# Reading mutations in an antibody against an RCK C-terminal domain-containing protein

The target is an RCK C-terminal domain-containing protein from Actinomycetes.

Target sequence: MKSGRRIGVVAHRDGDIDLIVSKLEDPDACAAQVALTTDEAAVLANLLGAPQLVSRLNDDHRDMPGITTRQLPISDDSPYSGRTLGETQMRTRTKVSIVAVMRAGQLSPSPGPDFTFTAGDLLVVVGTPDGLDAAAKILTHG

Starting antibody Fv, with heavy (HC) and light (LC) chains each numbered sequentially: VH: QVQLQQSGAELMKPGASVKISCKATGYDVADYQMAWVKQRPGHGLEWIGEIVAEFDLINYNEKFKGKATFTADTSSNTAYMQLSSLTSEDSAVYYCARGGDGDSGFEYWGQGTTLTVSS VL: DIQMTQTTSSLSASLGDRVTISCRASQDIIKNLNWYQQKPDGTVKLLIYYASYLLSGVPSRFSGSGSGTDYSLTISNLEQEDIATYFCQQDFSLSDTFGGGTKLEIK

Co-folded model of the target and the binder:
């Protein structure tokens, strides 16, 4: 780490994960240990990975004024949890493109219309601000 | 059955305006995009833009900003495109088209409206 | 804007032939590519979306393939009703664009 701290991950057989952070003054000493369930670890992986992808996509779109990139989650109560990308009609209703999905830290680039969402997915979407606002409403309310 | 029925052919003078209609049946015109496409003789298809009435989203091809104006009337279930300040370059067949149910491309097309602009 | 190029403007083939129509994008469109058929009477139909998905009701002799900048439409076992002009279209960018079209004739 830039700070000089070391970070470690201990994976258990039941899928639980311990996140371990060293002390700044002594990298071999434990400053914090955080137990994560499998689901909590998946959410953390998405949160760590998604901003880097968004930064790269914004760099790639610098020649396309009025276009930006946003992260939109599939919540537990989203009407699209368990349903496909095509069923959102996202492009047809908002002109927004879903260019990637982050699931448990894994990137699925260029998802097709048959891609099935699950709760906890983090969608990387590209469009105009108004289109992205509409996309967020669709994913929340249907 | 989803169907798009366009208004009839138009013969117009330069400088005039024209309004082409696209009546939708089988669905609510507000719920889906309505795109407009131009085809000049000997040319390919050219996307003019789209309206999504549900979200008040209107996107114009930059080439047609100031030329084309889109509206939708939910009470008559009809979309409209107005073309202003007509020139001979506006002579074409104009199509309305709707995106598909599975977020496919333009699955449904109107029959086309021929516009002739002559002095 | 993303330019879509169909270098072949006209193509002649015999009934029963396999025909391939090419389409090239000026940049990567990540399979956001649709194929349309326009009959001589002006009727336009969607055949293929997302590069390779066959629209319901379209004959299985039509197929699409490609990725990146290079895409193709294949018609196997060509039939008389396939006389038409075929257009590719990208819907990746905010501003959709069509290729110039490929006119297919039966000799």
């Amino acid at each position: 780490m830039k700070s000089g701290r070391r970070i470690g991950v201990v994976a258990h057989r039941d899928g639980d994960i311990d996140l371990i952070v060293s002390k700044l003054e002594d990298p071999d000493a434990c400053a914090a240990q955080v137990a994560l369930t499998t689901d909590e670890a998946a959410v953390l992986a998405n949160l760590l990975g998604a901003p880097q992808l968004v930064s790269r996509l914004n760099d790639d779109h610098r020649d396309m004024p009025g276009i930006t990139t946003r992260q939109l989650p599939i919540s537990d109560d989203s009407p699209y949890s368990g349903r496909t990308l095509g069923e959102t009609q996202m492009r047809t209703r908002t002109k927004v493109s879903i260019v990637a999905v982050m699931r448990a830290g894994q990137l699925s680039p260029s998802p097709g219309p048959d891609f099935t969402f699950t709760a906890g997915d983090l969608l990387v979407v590209v469009g105009t601000p108004d289109g992205l606002d509409a996309a967020a409403k669709i994913l929340t309310h249907g | 059955q989803v169907q798009l029925q366009q208004s009839g052919a138009e013969l117009m003078k330069p400088g005039a305006s024209v309004k082409i209609s696209c009546k939708a049946t089988g669905y609510d015109v507000a719920d889906y995009q309505m795109a407009w496409v131009k085809q000049r003789p000997g040319h390919g298809l050219e996307w003019i833009g789209e309206i999504v009435a549900e979200f008040d989203l209107i996107n114009y091809n930059e080439k047609f900003k100031g030329k084309a104006t889109f509206t939708a009337d939910t009470s008559s279930n009809t979309a409209y495109m107005q073309l202003s300040s007509l020139t001979s370059e506006d002579s074409a067949v104009y199509y309305c088209a709707r995106g598909g149910d599975g977020d496919s491309g333009f699955e449904y097309w109107g029959q086309g409206t021929t516009l002739t602009v002559s002095s | 804007d993303i330019q879509m190029t169909q270098t072949t403007s006209s193509l002649s083939a015999s009934l029963g032939d396999r025909v391939t129509i090419s389409c090239r994008a000026s940049q990567d469109i990540i399979k956001n590519l649709n194929w349309y058929q326009q009959k001589p009477d002006g009727t336009v139909k969607l055949l293929i979306y997302y590069a390779s998905y066959l629209l319901s009701g379209v004959p299985s002799r039509f197929s699409g393939s490609g990725s990146g900048t290079d895409y193709s439409l294949t018609i196997s076992n060509l039939e008389q009703e396939d006389i038409a002009t075929y257009f590719c279209q990208q819907d990746f960018s905010l501003s959709d664009t069509f290729g110039g079209g490929t006119k297919l004739e039966i000799k």

However plausible they seem, all structures and binding effects here are computed predictions, not measurements.

## Design 1

How would you rate E to K at HC position 50, in CDR-H2: helpful, harmful or neutral?

Prediction: Very harmful.

HC E50 packs against target K95 and forms a salt bridge with it. With lysine, no reliable bound structure emerges, probably because two positive charges now face each other. The starting design stays.

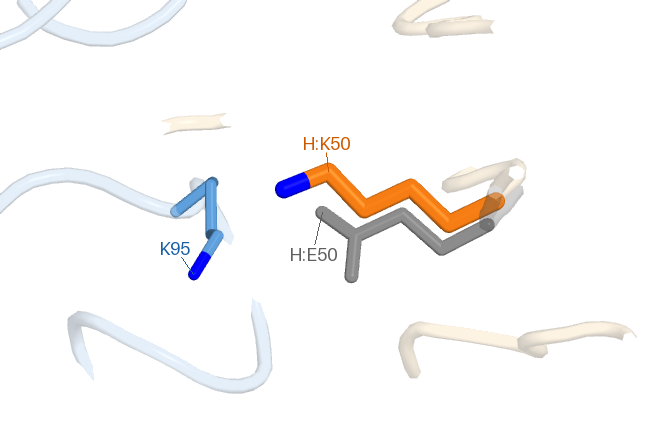
E to K at HC position 50 near target K95, with the old side chain gray, the new one orange and target residues blue. Dashes in these pictures mark polar contacts in a single prediction; the text counts only contacts that most of the models share.

## Design 2

Are Y to F at LC position 53 (CDR-L2) and S to N at LC position 93 (CDR-L3) likely to harm binding?

Prediction: No, together they are likely neutral.

LC F53 rests on target P113 and D114 as tyrosine does, suggesting that the hydroxyl is dispensable. LC S93 only grazes target M64 and K95, while asparagine settles against M64. New hydrogen bonds from CDR-H3 to target M90 and T92 bring no net gain. Neither mutation is kept.

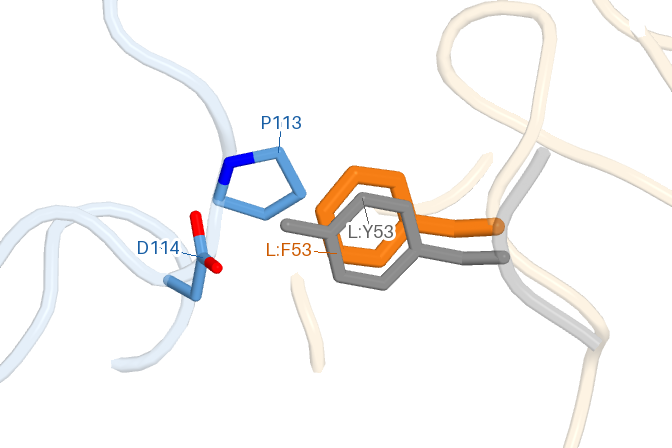
Y to F at LC position 53, with target P113 and D114.

## Design 3

What is your call on F to S at HC position 55, in CDR-H2: keep, cut or indifferent?

Prediction: Cut; binding worsens.

HC F55 lies against target R93, A134 and I138. Serine trades that packing for a hydrogen bond to the R93 backbone, and neighboring HC E54 loses its salt bridge with R93. A small polar group seems a poor substitute for a ring covering this largely nonpolar helical patch.

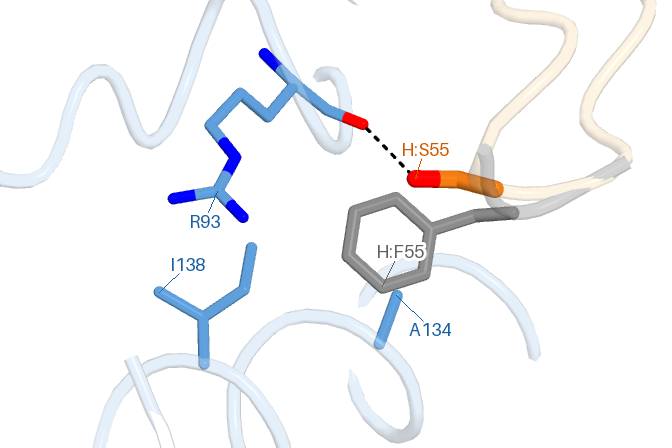
F to S at HC position 55, with target R93, A134 and I138.

## Design 4

Does Y to G at LC position 50, in CDR-L2, make the antibody a weaker binder?

Prediction: Yes, much weaker.

LC Y50 hydrogen-bonds to the backbone of target S110 and lies over G112 and P113. Aromatic rings pair well with proline and with the exposed backbone at glycine. Removing the side chain leaves no convincing complex, which suggests that it is an anchor. Tyrosine stays.

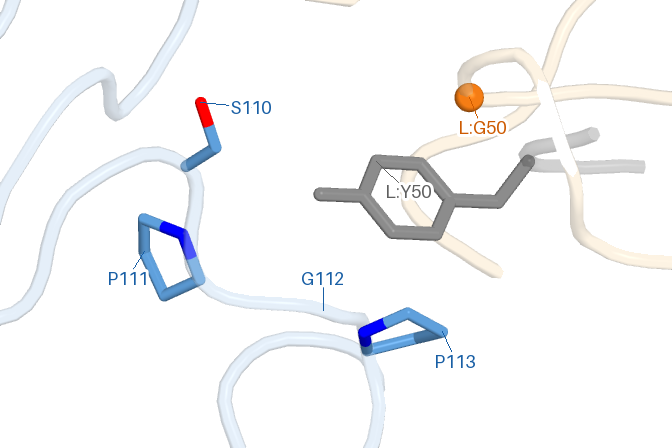
Y to G at LC position 50, with target S110, P111, G112 and P113.

## Design 5

After D to T at HC position 103, in CDR-H3, does the antibody bind worse than the best design so far?

Prediction: Yes, it binds worse.

HC D103 packs against target G86, Q89 and R91, and hydrogen-bonds to the R91 and T92 backbone and the T92 side chain. Threonine merely brushes T92, and HC D101 loses its backbone hydrogen bond to target Q89. A lone hydroxyl apparently cannot replace the carboxylate, so the mutation is dropped.

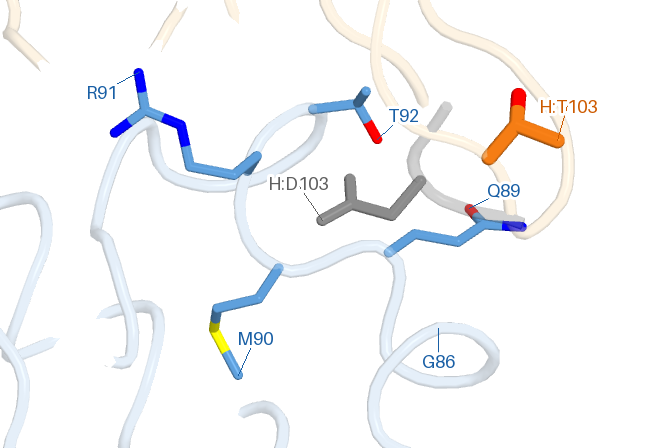
D to T at HC position 103, with target G86, Q89, M90, R91 and T92.

## Design 6

Is binding preserved, improved or reduced following N to H at HC position 59 (CDR-H2) and I to N at LC position 30 (CDR-L1)?

Prediction: Improved.

HC N59 hardly reaches target K95, whereas histidine packs against it, and framework residue HC W47 now does too. LC N30 retains isoleucine's packing on target S110 and adds a hydrogen bond. Better enclosure of the lysine, a polar partner for the serine, or both could explain the gain. This becomes the best design so far, and both mutations carry forward.

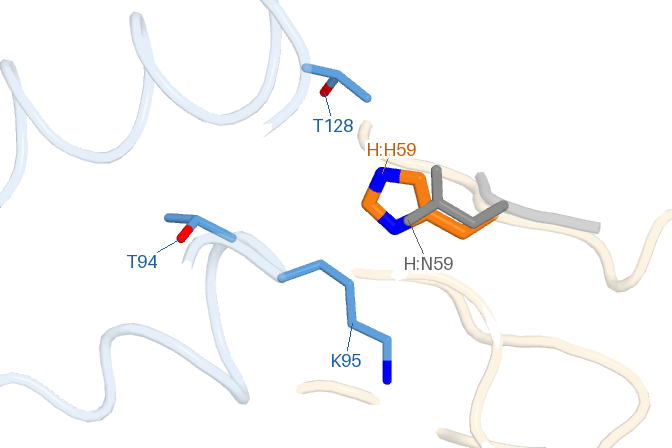
N to H at HC position 59, with target T94, K95 and T128.

## Design 7

Does Y to W at LC position 53 help, hurt or make no difference?

Prediction: It makes essentially no difference.

In the best design so far, LC Y53 packs on target P113 and D114 and hydrogen-bonds to D114. Tryptophan keeps the packing without that bond. As with phenylalanine, an aromatic face seems to be enough. Tyrosine is retained.

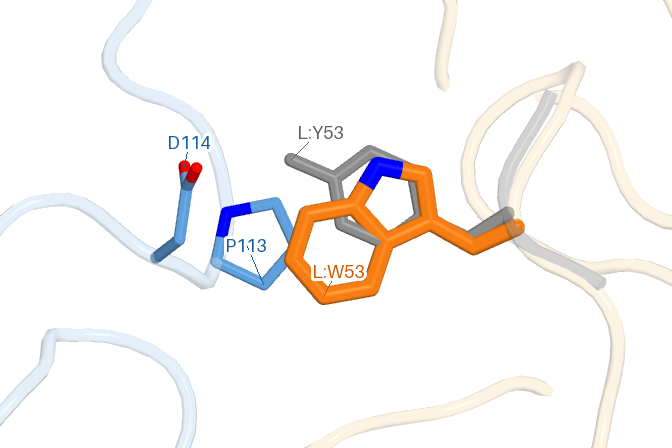
Y to W at LC position 53, with target P113 and D114.

## Design 8

Is L to I at LC position 94, in CDR-L3, likely to be harmful to binding?

Prediction: No, likely neutral.

LC L94 sits against target I67, K95 and T128. Isoleucine keeps I67 and K95 but misses T128, and HC W47 slips off K95. The remaining hydrophobic packing appears sufficient, but with nothing gained, leucine stays.

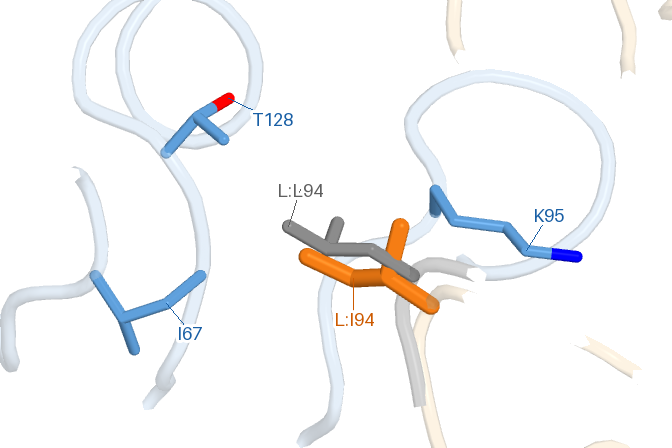
L to I at LC position 94, with target I67, K95 and T128.

## Design 9

Would you keep, cut or be indifferent to V to Y at HC position 52 (CDR-H2) together with Y to V at LC position 49 (framework)?

Prediction: Cut; binding worsens.

HC V52 touches target R93, while tyrosine spreads across T92, R93, T94 and K95. Its neighbors rearrange: HC F55 gains target T94 and the CDR-H3 backbone forms new hydrogen bonds, but HC L57 loses target T94 and G131, and HC Y32 loses target Q89. Meanwhile, LC V49 gives up tyrosine's faint contact with target P113.

The added bulk may crowd CDR-H2, or the smaller LC residue may leave nearby side chains unsupported. The pair does not tell us which.

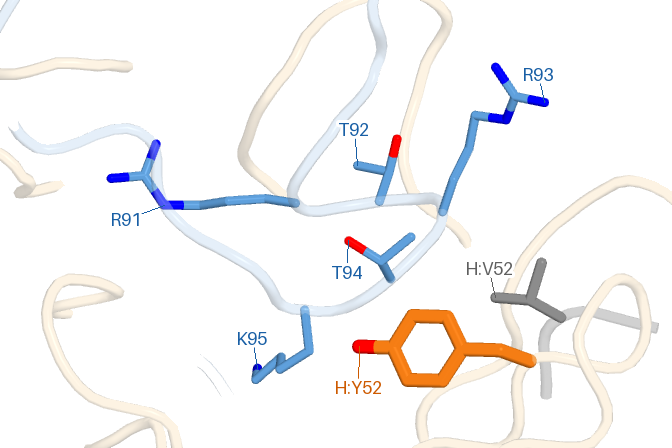
V to Y at HC position 52, with target R91, T92, R93, T94 and K95.

## Design 10

Does N to Y at LC position 30 weaken binding to the target?

Prediction: No, binding is about unchanged.

LC N30 packs against and hydrogen-bonds to target S110. Tyrosine instead packs on target L57 and hydrogen-bonds to target D60. LC Y50 gains target P111 and LC F92 gains target H61 and S97, while HC W47 loses target K95. These exchanges seem to cancel, suggesting that the S110 bond is replaceable. Asparagine stays.

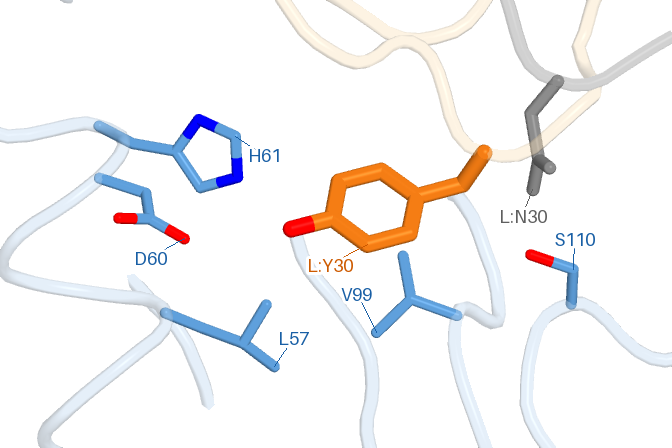
N to Y at LC position 30, with target L57, D60, H61, V99 and S110.

## Design 11

Is the antibody a worse binder than the best design so far after E to Q at HC position 50?

Prediction: No, it binds better.

Glutamine gives up the salt bridge to target K95 but still packs against it, and forms a hydrogen bond to the backbone of target T92. The LC F92 backbone also gains a hydrogen bond to target R91.

Unlike a carboxylate, an amide can donate to a backbone carbonyl, and it costs less to bury. It also avoids the repulsion suspected with lysine in design 1. The mutation joins the best design so far.

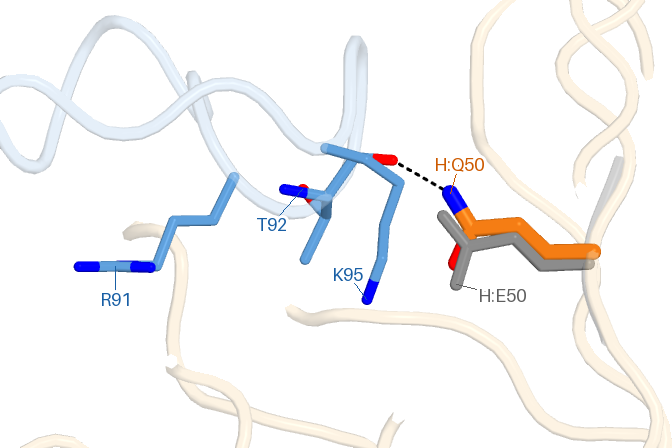
E to Q at HC position 50, with target R91, T92 and K95.

## Design 12

Following D to I at HC position 103, is binding preserved, improved or reduced?

Prediction: Reduced.

Isoleucine only skims target G86 and T92, and its side chain can make none of aspartate's hydrogen bonds to target R91 and T92. Together with threonine in design 5, this suggests that the site needs a compact, strong hydrogen-bond acceptor. Aspartate stays.

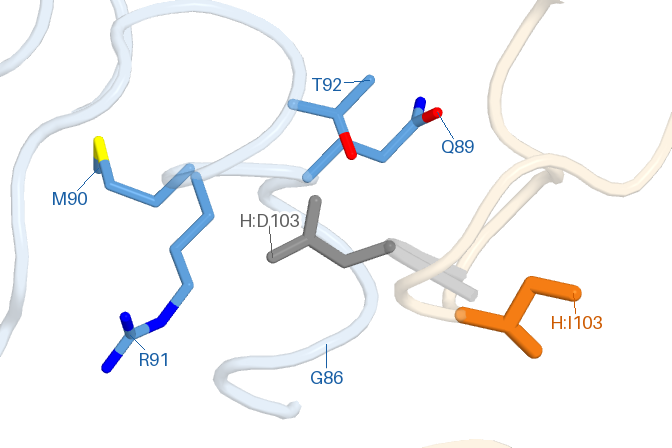
D to I at HC position 103, with target G86, Q89, M90, R91 and T92.

## Design 13

How do you rate L to I at HC position 57, in CDR-H2: does it help, hurt or do neither?

Prediction: It hurts.

HC L57 packs on target T94 and D130. Isoleucine keeps only D130, and HC F55 loses its packing on target R93. Branching closer to the backbone probably fits this spot poorly, although the same swap is tolerated at LC position 94. Leucine is retained.

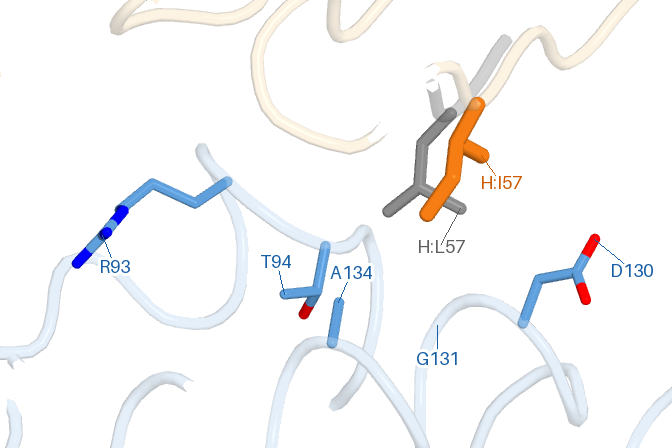
L to I at HC position 57, with target R93, T94, D130, G131 and A134.

## Design 14

Are Q to E at HC position 50 and G to Y at HC position 102 (CDR-H3) likely to be harmful together?

Prediction: Yes, likely harmful.

HC E50 restores the salt bridge with target K95 but forfeits the hydrogen bond to the target T92 backbone. HC G102 scarcely meets target G86, while tyrosine packs on G86 and E87. Design 11 suggests that returning to glutamate contributes to the loss; tyrosine's own effect is unresolved. Neither is kept.

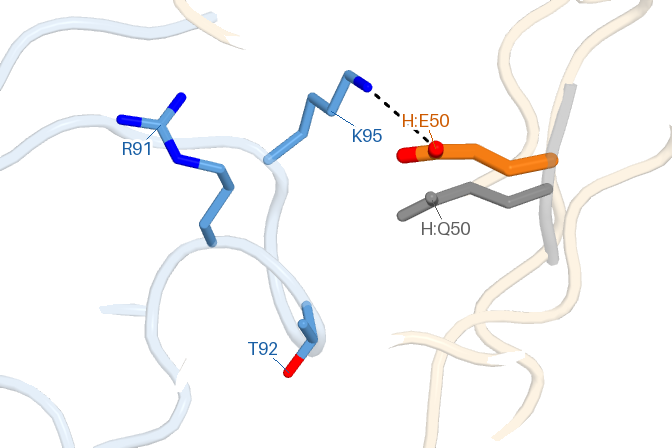
Q to E at HC position 50, with target R91, T92 and K95.

## Design 15

What would you do with G to D at HC position 105, in CDR-H3: keep it, cut it or stay indifferent?

Prediction: Keep; binding improves.

HC G105 has no lasting contact with the target, whereas aspartate packs against target T92. It may fill a gap or steady the loop carrying HC D103. No new salt bridge or hydrogen bond appears, so the role of its charge is unclear.

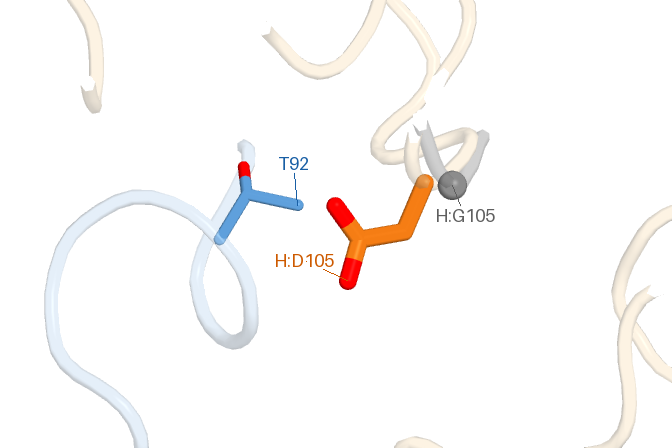
G to D at HC position 105, with target T92.

## The resulting antibody

Design 15 is the best overall, carrying HC Q50, H59 and D105 and LC N30. It is predicted to bind far better than the start, with a confidently modelled interface.

Final sequence: VH: QVQLQQSGAELMKPGASVKISCKATGYDVADYQMAWVKQRPGHGLEWIGQIVAEFDLIHYNEKFKGKATFTADTSSNTAYMQLSSLTSEDSAVYYCARGGDGDSDFEYWGQGTTLTVSS VL: DIQMTQTTSSLSASLGDRVTISCRASQDINKNLNWYQQKPDGTVKLLIYYASYLLSGVPSRFSGSGSGTDYSLTISNLEQEDIATYFCQQDFSLSDTFGGGTKLEIK

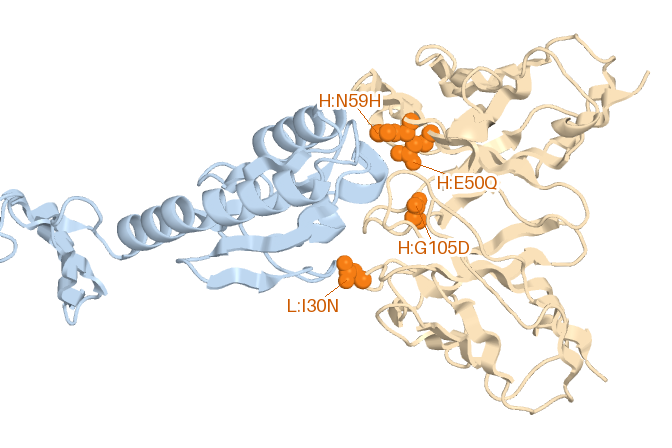
The whole final complex, with the target pale blue, the antibody pale orange and side chains that differ from the start as orange spheres.

## What this target wants

The predictions favor a close, largely polar fit around target Q89 to K95. Aspartate suits HC position 103, where it hydrogen-bonds to target R91 and T92. HC Q50 and D105 also engage T92, while LC N32 and D91 hold R91 and HC E54 pairs with target R93. Target K95 is surrounded by HC W47, Q50 and H59 and LC L94, with LC D96 supplying a salt bridge.

On the flanks, the predictions favor HC F55 against target A134 and I138, HC L57 against target T94 and D130, and LC Y50 over target G112 and P113. There is more freedom in the LC at position 53 (the aromatics tried), 94 (leucine or isoleucine) and 30 (asparagine or tyrosine). LC N30's contact with target S110 does not persist in the final model.

The predictions argue against lysine at HC position 50, where neutral glutamine also beats glutamate. They likewise disfavor shrinking HC F55 or LC Y50, and putting threonine or isoleucine at HC position 103 or isoleucine at HC position 57.